The target was a DUF7691 domain-containing protein from Actinomycetes, possibly a single domain of it: MSYTLAFYTAPLDELTARLEEQGDKGDTEVVAKRAVEFLRELGAPVDAVDHSSAGGEWFRDHFVDEVLGGLIGRDTAAHLVERPLAGTQWSGYPSMGWLTRDEVAAAVAALDEAGDEPLADADDPESEEMLELVNDILHMAAETGQDVVTVYS

The starting binder was an antibody Fv: VH: EVKLVESGGGLVQPGGSLKLSCATSGFTFSDYWMYWVRQNSEKRLEWVAFIGDNGIQKFYADIVKGRFTISRDNAKNTLYLQMSRLKSEDTAMYYCTRYKPEYKLKKKKKEVIEDWGQGTLVTVSA VL: DIQMTQTTSSLSASLGDRVTISCRASQDIFNLLNWYQQKPDGTVKLLIFYAKNLYSGVPSRFSGSGSGTDYSLTISNLEQEDIATYFCQQHFTSEATFGGGTKLEIL

This is the structural model for those sequences.
Amino acid sequence: MSYTLAFYTAPLDELTARLEEQGDKGDTEVVAKRAVEFLRELGAPVDAVDHSSAGGEWFRDHFVDEVLGGLIGRDTAAHLVERPLAGTQWSGYPSMGWLTRDEVAAAVAALDEAGDEPLADADDPESEEMLELVNDILHMAAETGQDVVTVYS
Amino acid sequence: EVKLVESGGGLVQPGGSLKLSCATSGFTFSDYWMYWVRQNSEKRLEWVAFIGDNGIQKFYADIVKGRFTISRDNAKNTLYLQMSRLKSEDTAMYYCTRYKPEYKLKKKKKEVIEDWGQGTLVTVSA
Amino acid sequence: DIQMTQTTSSLSASLGDRVTISCRASQDIFNLLNWYQQKPDGTVKLLIFYAKNLYSGVPSRFSGSGSGTDYSLTISNLEQEDIATYFCQQHFTSEATFGGGTKLEIL
Repeated sequence: MSYTLAFYTAPLDELTARLEEQGDKGDTEVVAKRAVEFLRELGAPVDAVDHSSAGGEWFRDHFVDEVLGGLIGRDTAAHLVERPLAGTQWSGYPSMGWLTRDEVAAAVAALDEAGDEPLADADDPESEEMLELVNDILHMAAETGQDVVTVYS
Repeated sequence: EVKLVESGGGLVQPGGSLKLSCATSGFTFSDYWMYWVRQNSEKRLEWVAFIGDNGIQKFYADIVKGRFTISRDNAKNTLYLQMSRLKSEDTAMYYCTRYKPEYKLKKKKKEVIEDWGQGTLVTVSA
Repeated sequence: DIQMTQTTSSLSASLGDRVTISCRASQDIFNLLNWYQQKPDGTVKLLIFYAKNLYSGVPSRFSGSGSGTDYSLTISNLEQEDIATYFCQQHFTSEATFGGGTKLEIL
């Protein structure tokens, strides 16, 4: 089974406003699909990180909490993948996360300070690949002064 | 031989319109972010507009928002700036620029590719 | 949105000198700052990106420093070709604003 973390660089306040106009929160899958539709209408490009290993527990407990969280802070890493949005609370799958442009810039600065040290562990090549892609995406968002929104599905 | 060549500038009355073009060659245009930047008579540089490599994301300086529209035609390797409701404050040399940051975490230097054109002069005067 | 301030509008120095040009942002810009050189003929070139990284082909006598709100461009061992105006630019917001410029003249 394959899980995807999709990244969007978009104006968070406009996305939030559009989701609130719906009035009906529905189930989380419906909200996530609407959010993706609005992100596409806002012109948000998408990039994605896939993983094919031990499912959601590996992703949350290892990659997000330990690997990424060890570099950018555990709260920031958790918010990147799962964070309440427009009155919607996520319960794991699907989930949406977001960082403001300030939080993106801080995360990028933390990644820059760490350098390649966390990638020296040859026993975790899937985390290494995912981290490099996350690094690229956050840097691109920072250079354009944009918020980041994610969809885990 | 990267080339960015702006054209379409000229003298226009307040309230008028102009469309600037930037013809590019020597690189894969569709791989790059593009900007318009202007320099006024006081020598101040002002960022004007941004367009992403696929033409979807667009951002504008507040002072031109609603009056200027950036666009690109990747098949023709050309960037455009449609200017409407021009004001005397819009008088400037307008530059087209390309920009692409490439930052890698794993043992790579940060890299940027950036080039400017020679500019096209827009004068808004009664 | 973000104001970029170069308080020194004009600076004179001698060949071989070391000069420092300052730039201040109205808020933290997280090192998302570029430095540009504009020659008297109007040609603009990137010198420094992301506060401290030397752009390809730029002589090593140019360097960038700073963090937070305060940034500097240092030119060591000034040469005649360094006669130019120097601008900082922030990339932290989608409105990538410039400083007012510092004109360097060599005595």

The site was mostly helical, taking in target residues from Arg101 to Leu119 and from Glu128 to Thr144, along with loop residue Gln146 and strand residue Thr9. Initially, CDR-H3 reached from Glu143 to Glu128 and Asp112, CDR-H1 and CDR-H2 gathered around Thr144, and VL covered the surface near Ala105.

Antibody residues are marked VH or VL and numbered sequentially along each chain; unmarked three-letter names belong to the target. All structures were predicted, and every verdict on binding was computed from their interfaces rather than measured.

## Variant 1: VH F59L and L105Y

Swapping VH F59L in CDR-H2 together with VH L105Y in CDR-H3 was computed to be unfavorable against the starting design, the first reference. VH Phe59 had rested on Gln146, while VH Leu105 lay among Gly115, Leu119, Leu131 and Asn135. Tyrosine may have been too bulky for that partly hydrophobic patch, but the variant could not be placed reliably, and neither swap could be blamed alone.

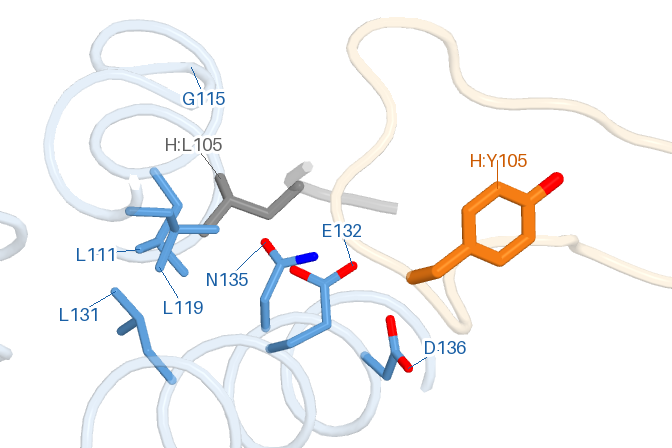
VH L105Y laid onto the earlier pose, with the old side chain gray, the new one orange and target residues, including Leu119, Leu131 and Asn135, blue. Here and below, any dashes link polar atoms that lie close in one sampled model; the text counts only contacts that most of the models share.

## Variant 2: VH W33L and Y99T

The pairing of VH W33L in CDR-H1 and VH Y99T in CDR-H3 was computed to be unfavorable. VH Trp33 had covered Met140, Glu143 and Thr144, and VH Tyr99 had hydrogen-bonded to Glu143. Smaller side chains plausibly fell short of this helix, although the new pose was too uncertain to tell.

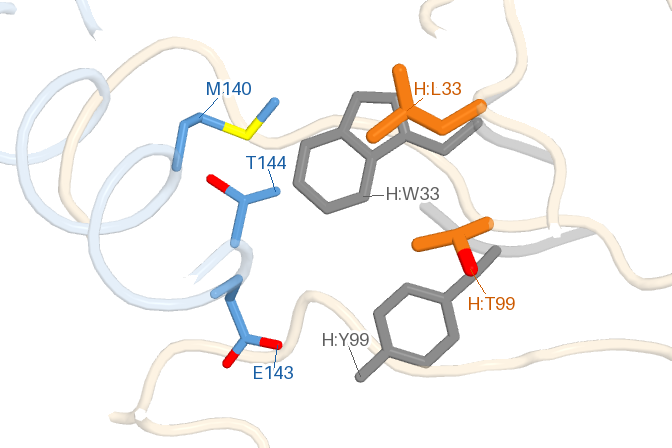
VH W33L and Y99T laid onto the earlier pose, beside Met140, Glu143 and Thr144.

## Variant 3: VH Y103L, VL Y50F and F92M

Together, VH Y103L, VL Y50F and VL F92M gave an unfavorable computed result. The swaps removed the hydroxyls of VH Tyr103 and VL Tyr50, which had bonded to Glu143 and Asp112 respectively, and the VL Phe92 ring that lay against Arg101, Asp102 and Ala105. Any of these losses might have mattered, and no dependable pose emerged.

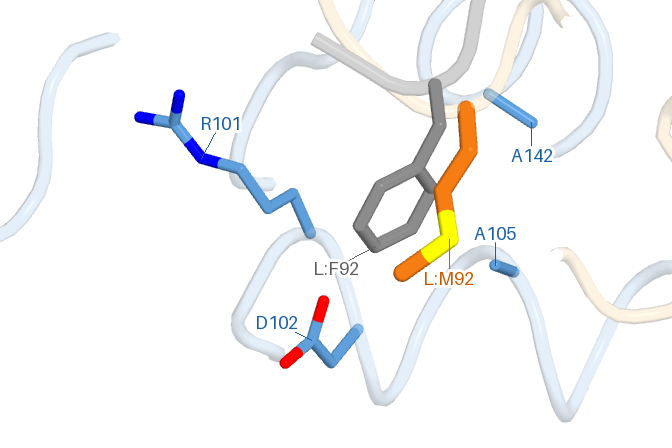
VL F92M with Arg101, Asp102, Ala105 and Ala142.

## Variant 4: VH F50W and VL Y50E

VH F50W in CDR-H2 with VL Y50E in CDR-L2 was computed to be unfavorable. The former enlarged a ring already touching Thr144, and the latter put a carboxylate where tyrosine had bonded to Asp112. Crowding or charge repulsion seemed possible, but the model was not trustworthy enough to show either.

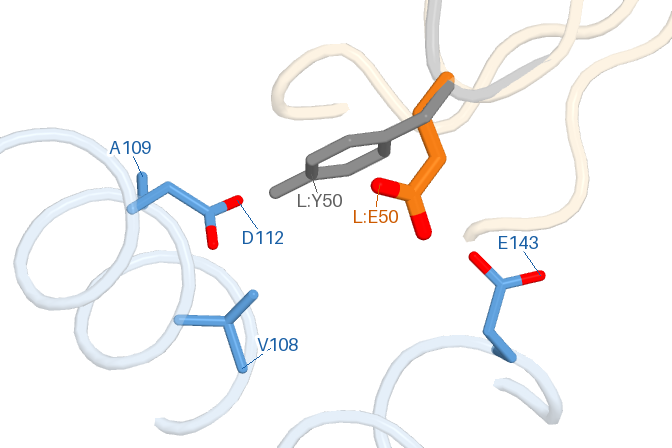
VL Y50E laid onto the earlier pose, near Val108, Ala109, Asp112 and Glu143.

## Variant 5: VH G52L, VL N53H and A96R

The combination of VH G52L, VL N53H and VL A96R was computed to be favorable and became the reference. None of the old residues had engaged the target consistently. Now VH Leu52 in CDR-H2 grazed Thr144, VL His53 in CDR-L2 packed against and hydrogen-bonded to Asp112, and VL Arg96 in CDR-L3 formed a salt bridge with Glu143 while bonding to its backbone.

VL Tyr50 also switched from Asp112 to His139 and Glu143, and VH Lys104 came against Glu132. Giving the target's acids new partners probably helped, though the credit could not be divided among the swaps.

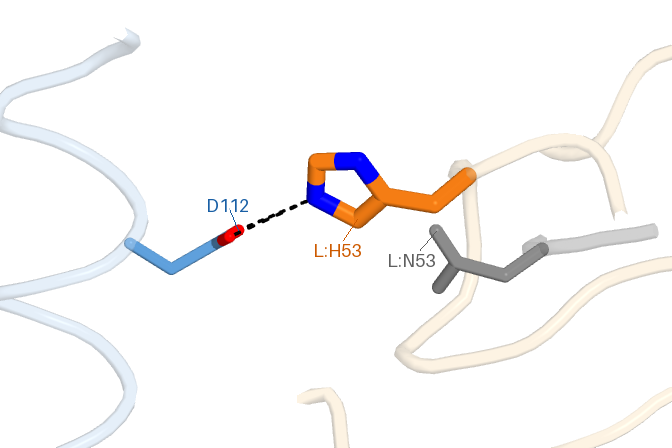
VL N53H beside Asp112.

## Variant 6: VH Y103E

On its own, VH Y103E in CDR-H3 was computed to be strongly unfavorable. The tyrosine had lain against His139 and bonded to Glu143, with its backbone bonded to Asn135. The variant had no reliable placement, but a likely explanation was that glutamate gave up the ring and its hydrogen-bond donor while bringing negative charge toward Asp136 and Glu143.

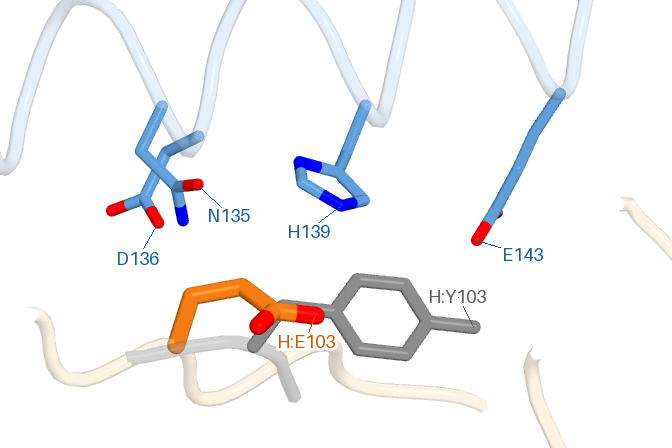
VH Y103E with Asn135, Asp136, His139 and Glu143.

## Variant 7: VL L32I

VL L32I in CDR-L1 was computed to be roughly neutral and was not kept. Leucine had contacted Ala105 and Ala142, whereas isoleucine only brushed Ala105. VL Tyr50 lost packing on Val108 and His139, but VH Leu52 settled onto Thr144, so gains and losses may have offset each other.

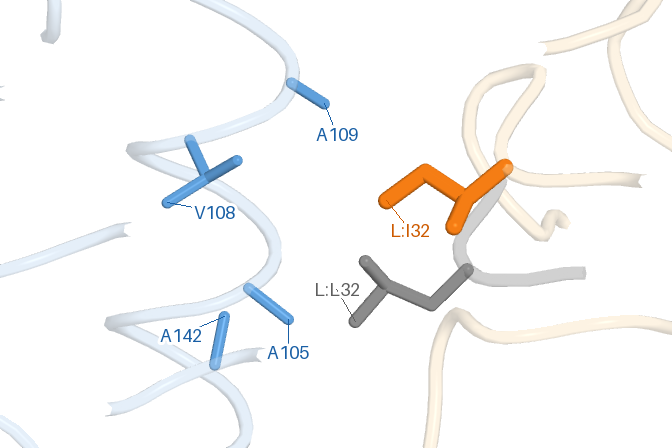
VL L32I among Ala105, Val108, Ala109 and Ala142.

## Variant 8: VH K106R, VL F30Y and H53N

The computed effect of VH K106R, VL F30Y and the reversion VL H53N was unfavorable. VH Arg106 preserved the lysine's salt bridge to Glu128, and VL Tyr30 sat on Ala105 and Ala106 as phenylalanine had. VL Asn53, however, lost the histidine's hold on Asp112. That made the reversion a reasonable suspect, although VH Lys104 also let go of Glu132 and Asp136.

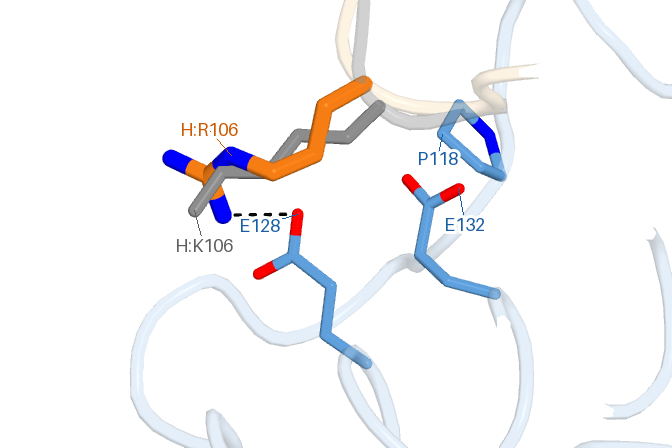
VH K106R with Pro118, Glu128 and Glu132.

## Variant 9: VH Y99N

The single swap VH Y99N was computed to be unfavorable. Tyrosine had both packed against Glu143 and bonded to it, while asparagine made no lasting contact. VL His91 picked up a bond to Glu143, but VL Tyr50 lost its own, and VL His53 lost its bond to Asp112. Asparagine can donate hydrogen bonds too, so the problem was probably its shorter reach.

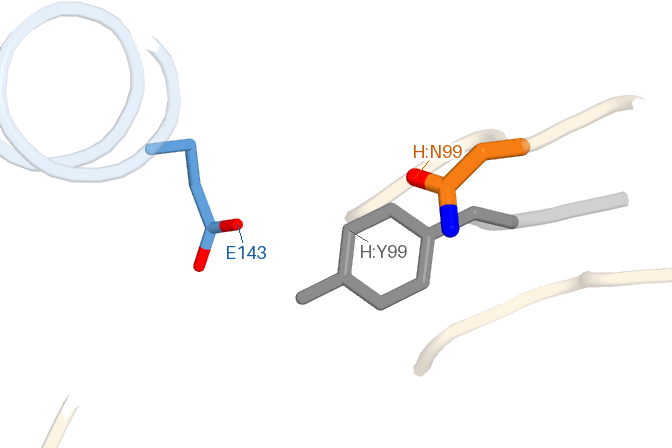
VH Y99N beside Glu143.

## Variant 10: VL F30Y and N31G

In CDR-L1, VL F30Y with VL N31G was computed to be favorable, and both swaps entered the reference. VL Tyr30 kept the packing on Ala105 and Ala106 and also met Asp102, with a hydrogen bond that phenylalanine could not offer. Neither residue at VL position 31 held a steady contact. Since the same tyrosine had not bonded to Asp102 in variant 8, glycine may have let the loop adjust, though it was never tested alone.

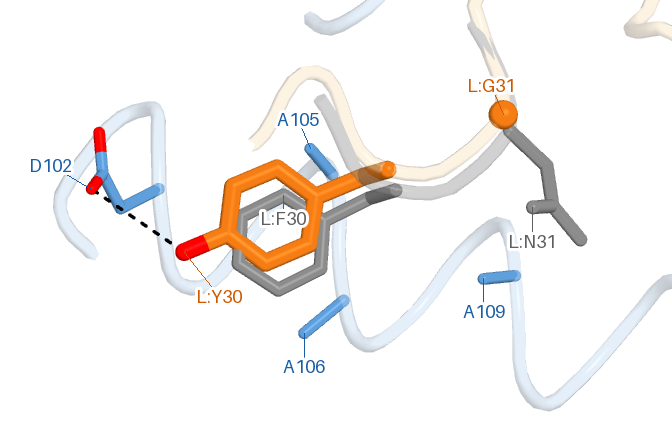
VL F30Y and N31G with Asp102, Ala105, Ala106 and Ala109.

## Variant 11: VL H91K

For VL H91K in CDR-L3, the computed outcome was strongly unfavorable. Histidine had only skimmed Ala142 and Glu143, and lysine gained a salt bridge to Glu143, so the contacts did not explain the result. One possibility was the cost of burying another charge near an acid that already had partners.

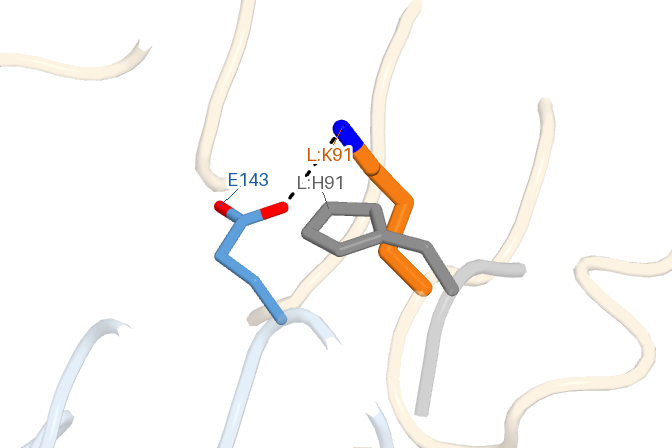
VL H91K beside Glu143.

## Variant 12: VH L105P

VH L105P was computed to be highly unfavorable. Leucine had nestled among Leu111, Leu119, Leu131, Glu132 and Asn135, with a backbone hydrogen bond to Glu132. Proline, which lacks an amide hydrogen, scarcely reached Glu132. Neighboring VH Lys106 lost its Glu128 salt bridge and its backbone bond to Glu132, suggesting that this stretch of CDR-H3 had been dislodged.

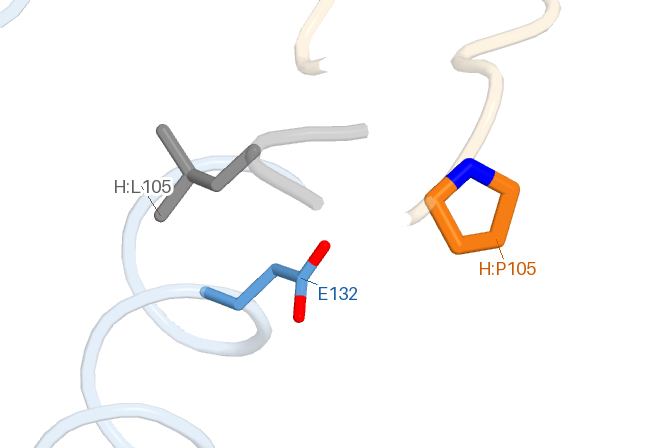
VH L105P near Glu132, with the old binder laid onto the new pose.

## Variant 13: VH Y103A and VL T93V

Combining VH Y103A with VL T93V in CDR-L3 was computed to be unfavorable. VH Ala103 retained the backbone bond to Asn135 and contact with His139, but could not bond to Glu143. VL Val93, like the threonine before it, made only glancing contact near Arg101. Losing the tyrosine therefore seemed the likelier cause, though the swaps were not separated.

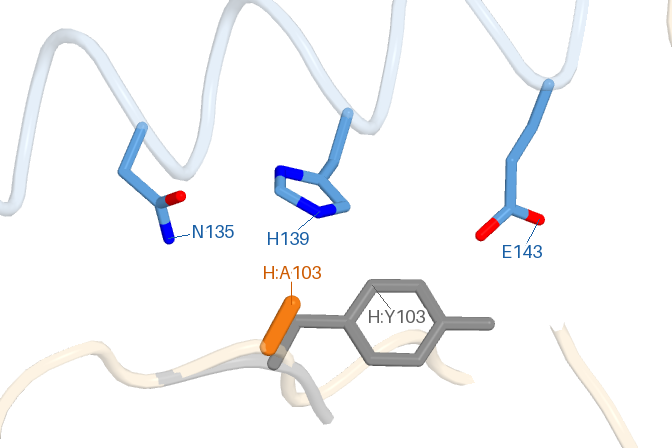
VH Y103A with Asn135, His139 and Glu143.

## Variant 14: VL H91K and F92L

The adjacent swaps VL H91K and VL F92L were computed to be strongly unfavorable. Lysine again paired with Glu143, while leucine made only light contacts in place of the ring's packing on Arg101, Asp102 and Ala105. VL Tyr30 also lost its bond to Asp102. Because VL H91K alone had carried a large penalty, the share due to VL F92L remained unclear.

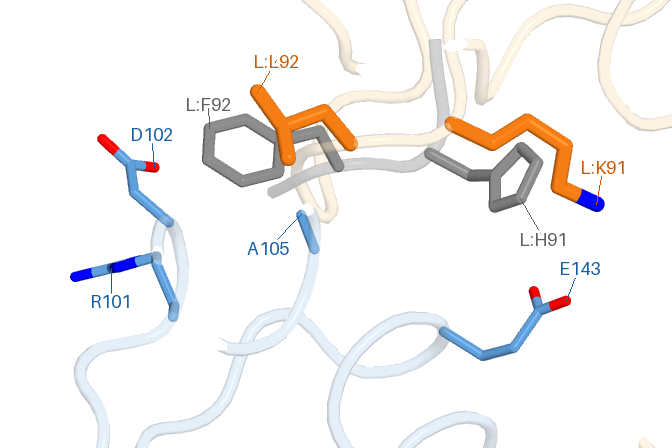
VL F92L and H91K with Arg101, Asp102, Ala105 and Glu143.

## Variant 15: VL H91F

VL H91F was computed to be strongly favorable and joined the reference. Phenylalanine packed against Glu143, which histidine had hardly touched, and VL Leu32 gained contact with Ala142, although VH Tyr103 lost its backbone bond to Asn135. Taken with the lysine variants, this suggested that the position suited a nonpolar ring, filling space beside a glutamate whose polar needs were met by other residues.

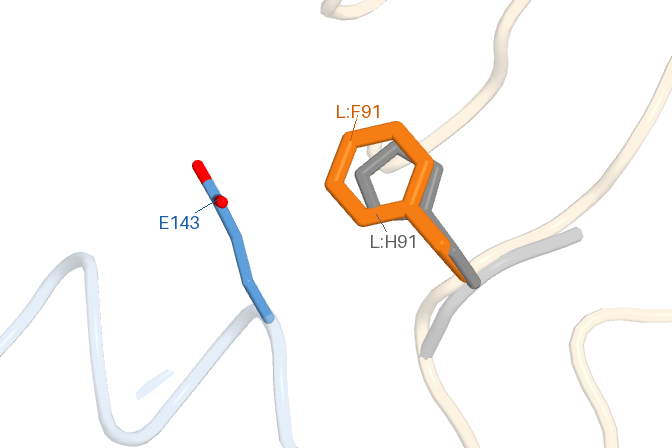
VL H91F beside Glu143.

## Variant 16: VH F50Y

With VH F50Y the computed result was essentially unchanged, and the reference stood. Tyrosine kept the packing on Thr144 and added a hydrogen bond to the Glu143 backbone. That gain may have been cancelled elsewhere, as VH Gln57 lost its bond to Thr9 and VL Leu32 its contact with Ala142.

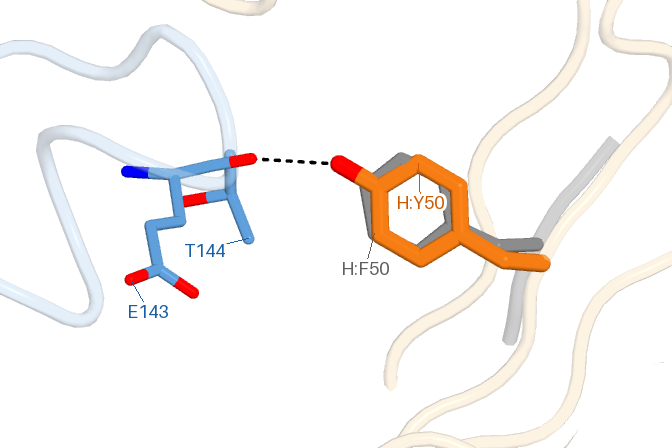
VH F50Y with Glu143 and Thr144.

## Variant 17: VH Y99R and Y103F, VL Y50N

Making VH Y99R, VH Y103F and VL Y50N at once was computed to be highly unfavorable. Each tyrosine had hydrogen-bonded to Glu143. VH Arg99 substituted a salt bridge, but VH Phe103 lost the bond while staying on His139, and VL Asn50 gave up both the bond and the packing across Val108, His139 and Glu143. An added charge apparently could not replace this network, though no single swap was isolated.

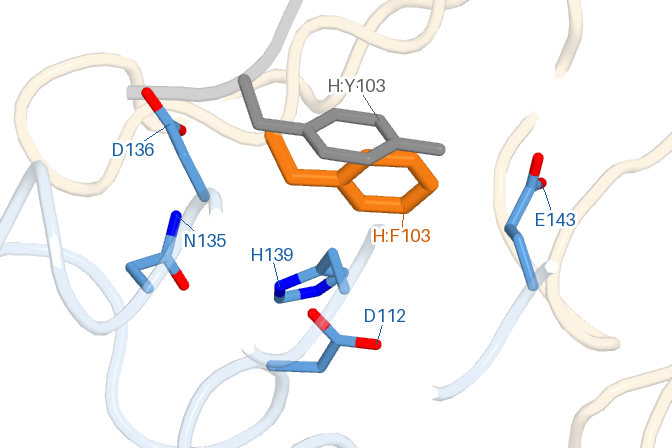
VH Y103F with Asp112, Asn135, Asp136, His139 and Glu143.

## The final design

Variant 15 was the best overall, carrying VH G52L and VL F30Y, N31G, N53H, H91F and A96R. It was computed to be far more favorable than the start, with a confidently predicted interface.

Its sequence was: VH: EVKLVESGGGLVQPGGSLKLSCATSGFTFSDYWMYWVRQNSEKRLEWVAFILDNGIQKFYADIVKGRFTISRDNAKNTLYLQMSRLKSEDTAMYYCTRYKPEYKLKKKKKEVIEDWGQGTLVTVSA VL: DIQMTQTTSSLSASLGDRVTISCRASQDIYGLLNWYQQKPDGTVKLLIFYAKHLYSGVPSRFSGSGSGTDYSLTISNLEQEDIATYFCQQFFTSERTFGGGTKLEIL

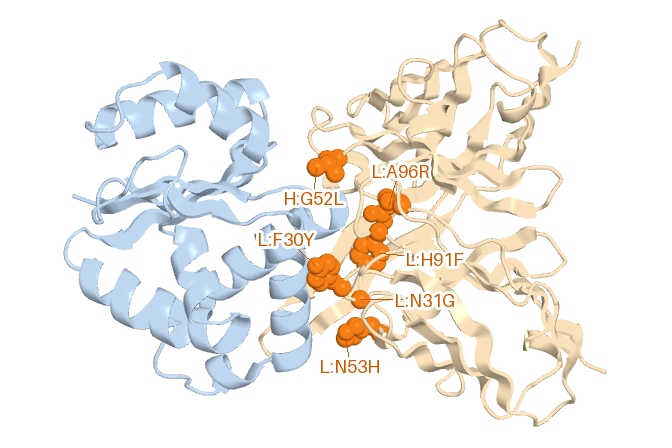
The whole final complex, with the target pale blue, the binder pale orange and side chains that differ from the start as orange spheres.

## What the predictions favored

The predictions favored surrounding Glu143 with hydrogen-bond donors and rings. Tyrosines at VH 99, VH 103 and VL 50 bonded to it, VL Arg96 reached its backbone, and VH Trp33 and VL Phe91 packed against it, with VL Phe91 giving the clearest gain from a single swap.

Elsewhere, the favored design placed an aliphatic side chain at VH 105 against Leu111 and Leu131, kept the CDR-H3 backbone bonded to Glu132, and offered Glu128 a basic residue at VH 106. It met Asp112 with VL His53, VL Lys52 and VH Lys110, and covered Asp102 and Ala105 with VL Phe92 and VL Tyr30, the latter next to a glycine. Several of these preferences rested on grouped swaps or modelled contacts alone.

The predictions argued most directly against glutamate at VH 103, proline at VH 105, lysine at VL 91 and a short side chain at VH 99. Even on this acidic surface, a new salt bridge or hydrogen bond did not guarantee better predicted binding.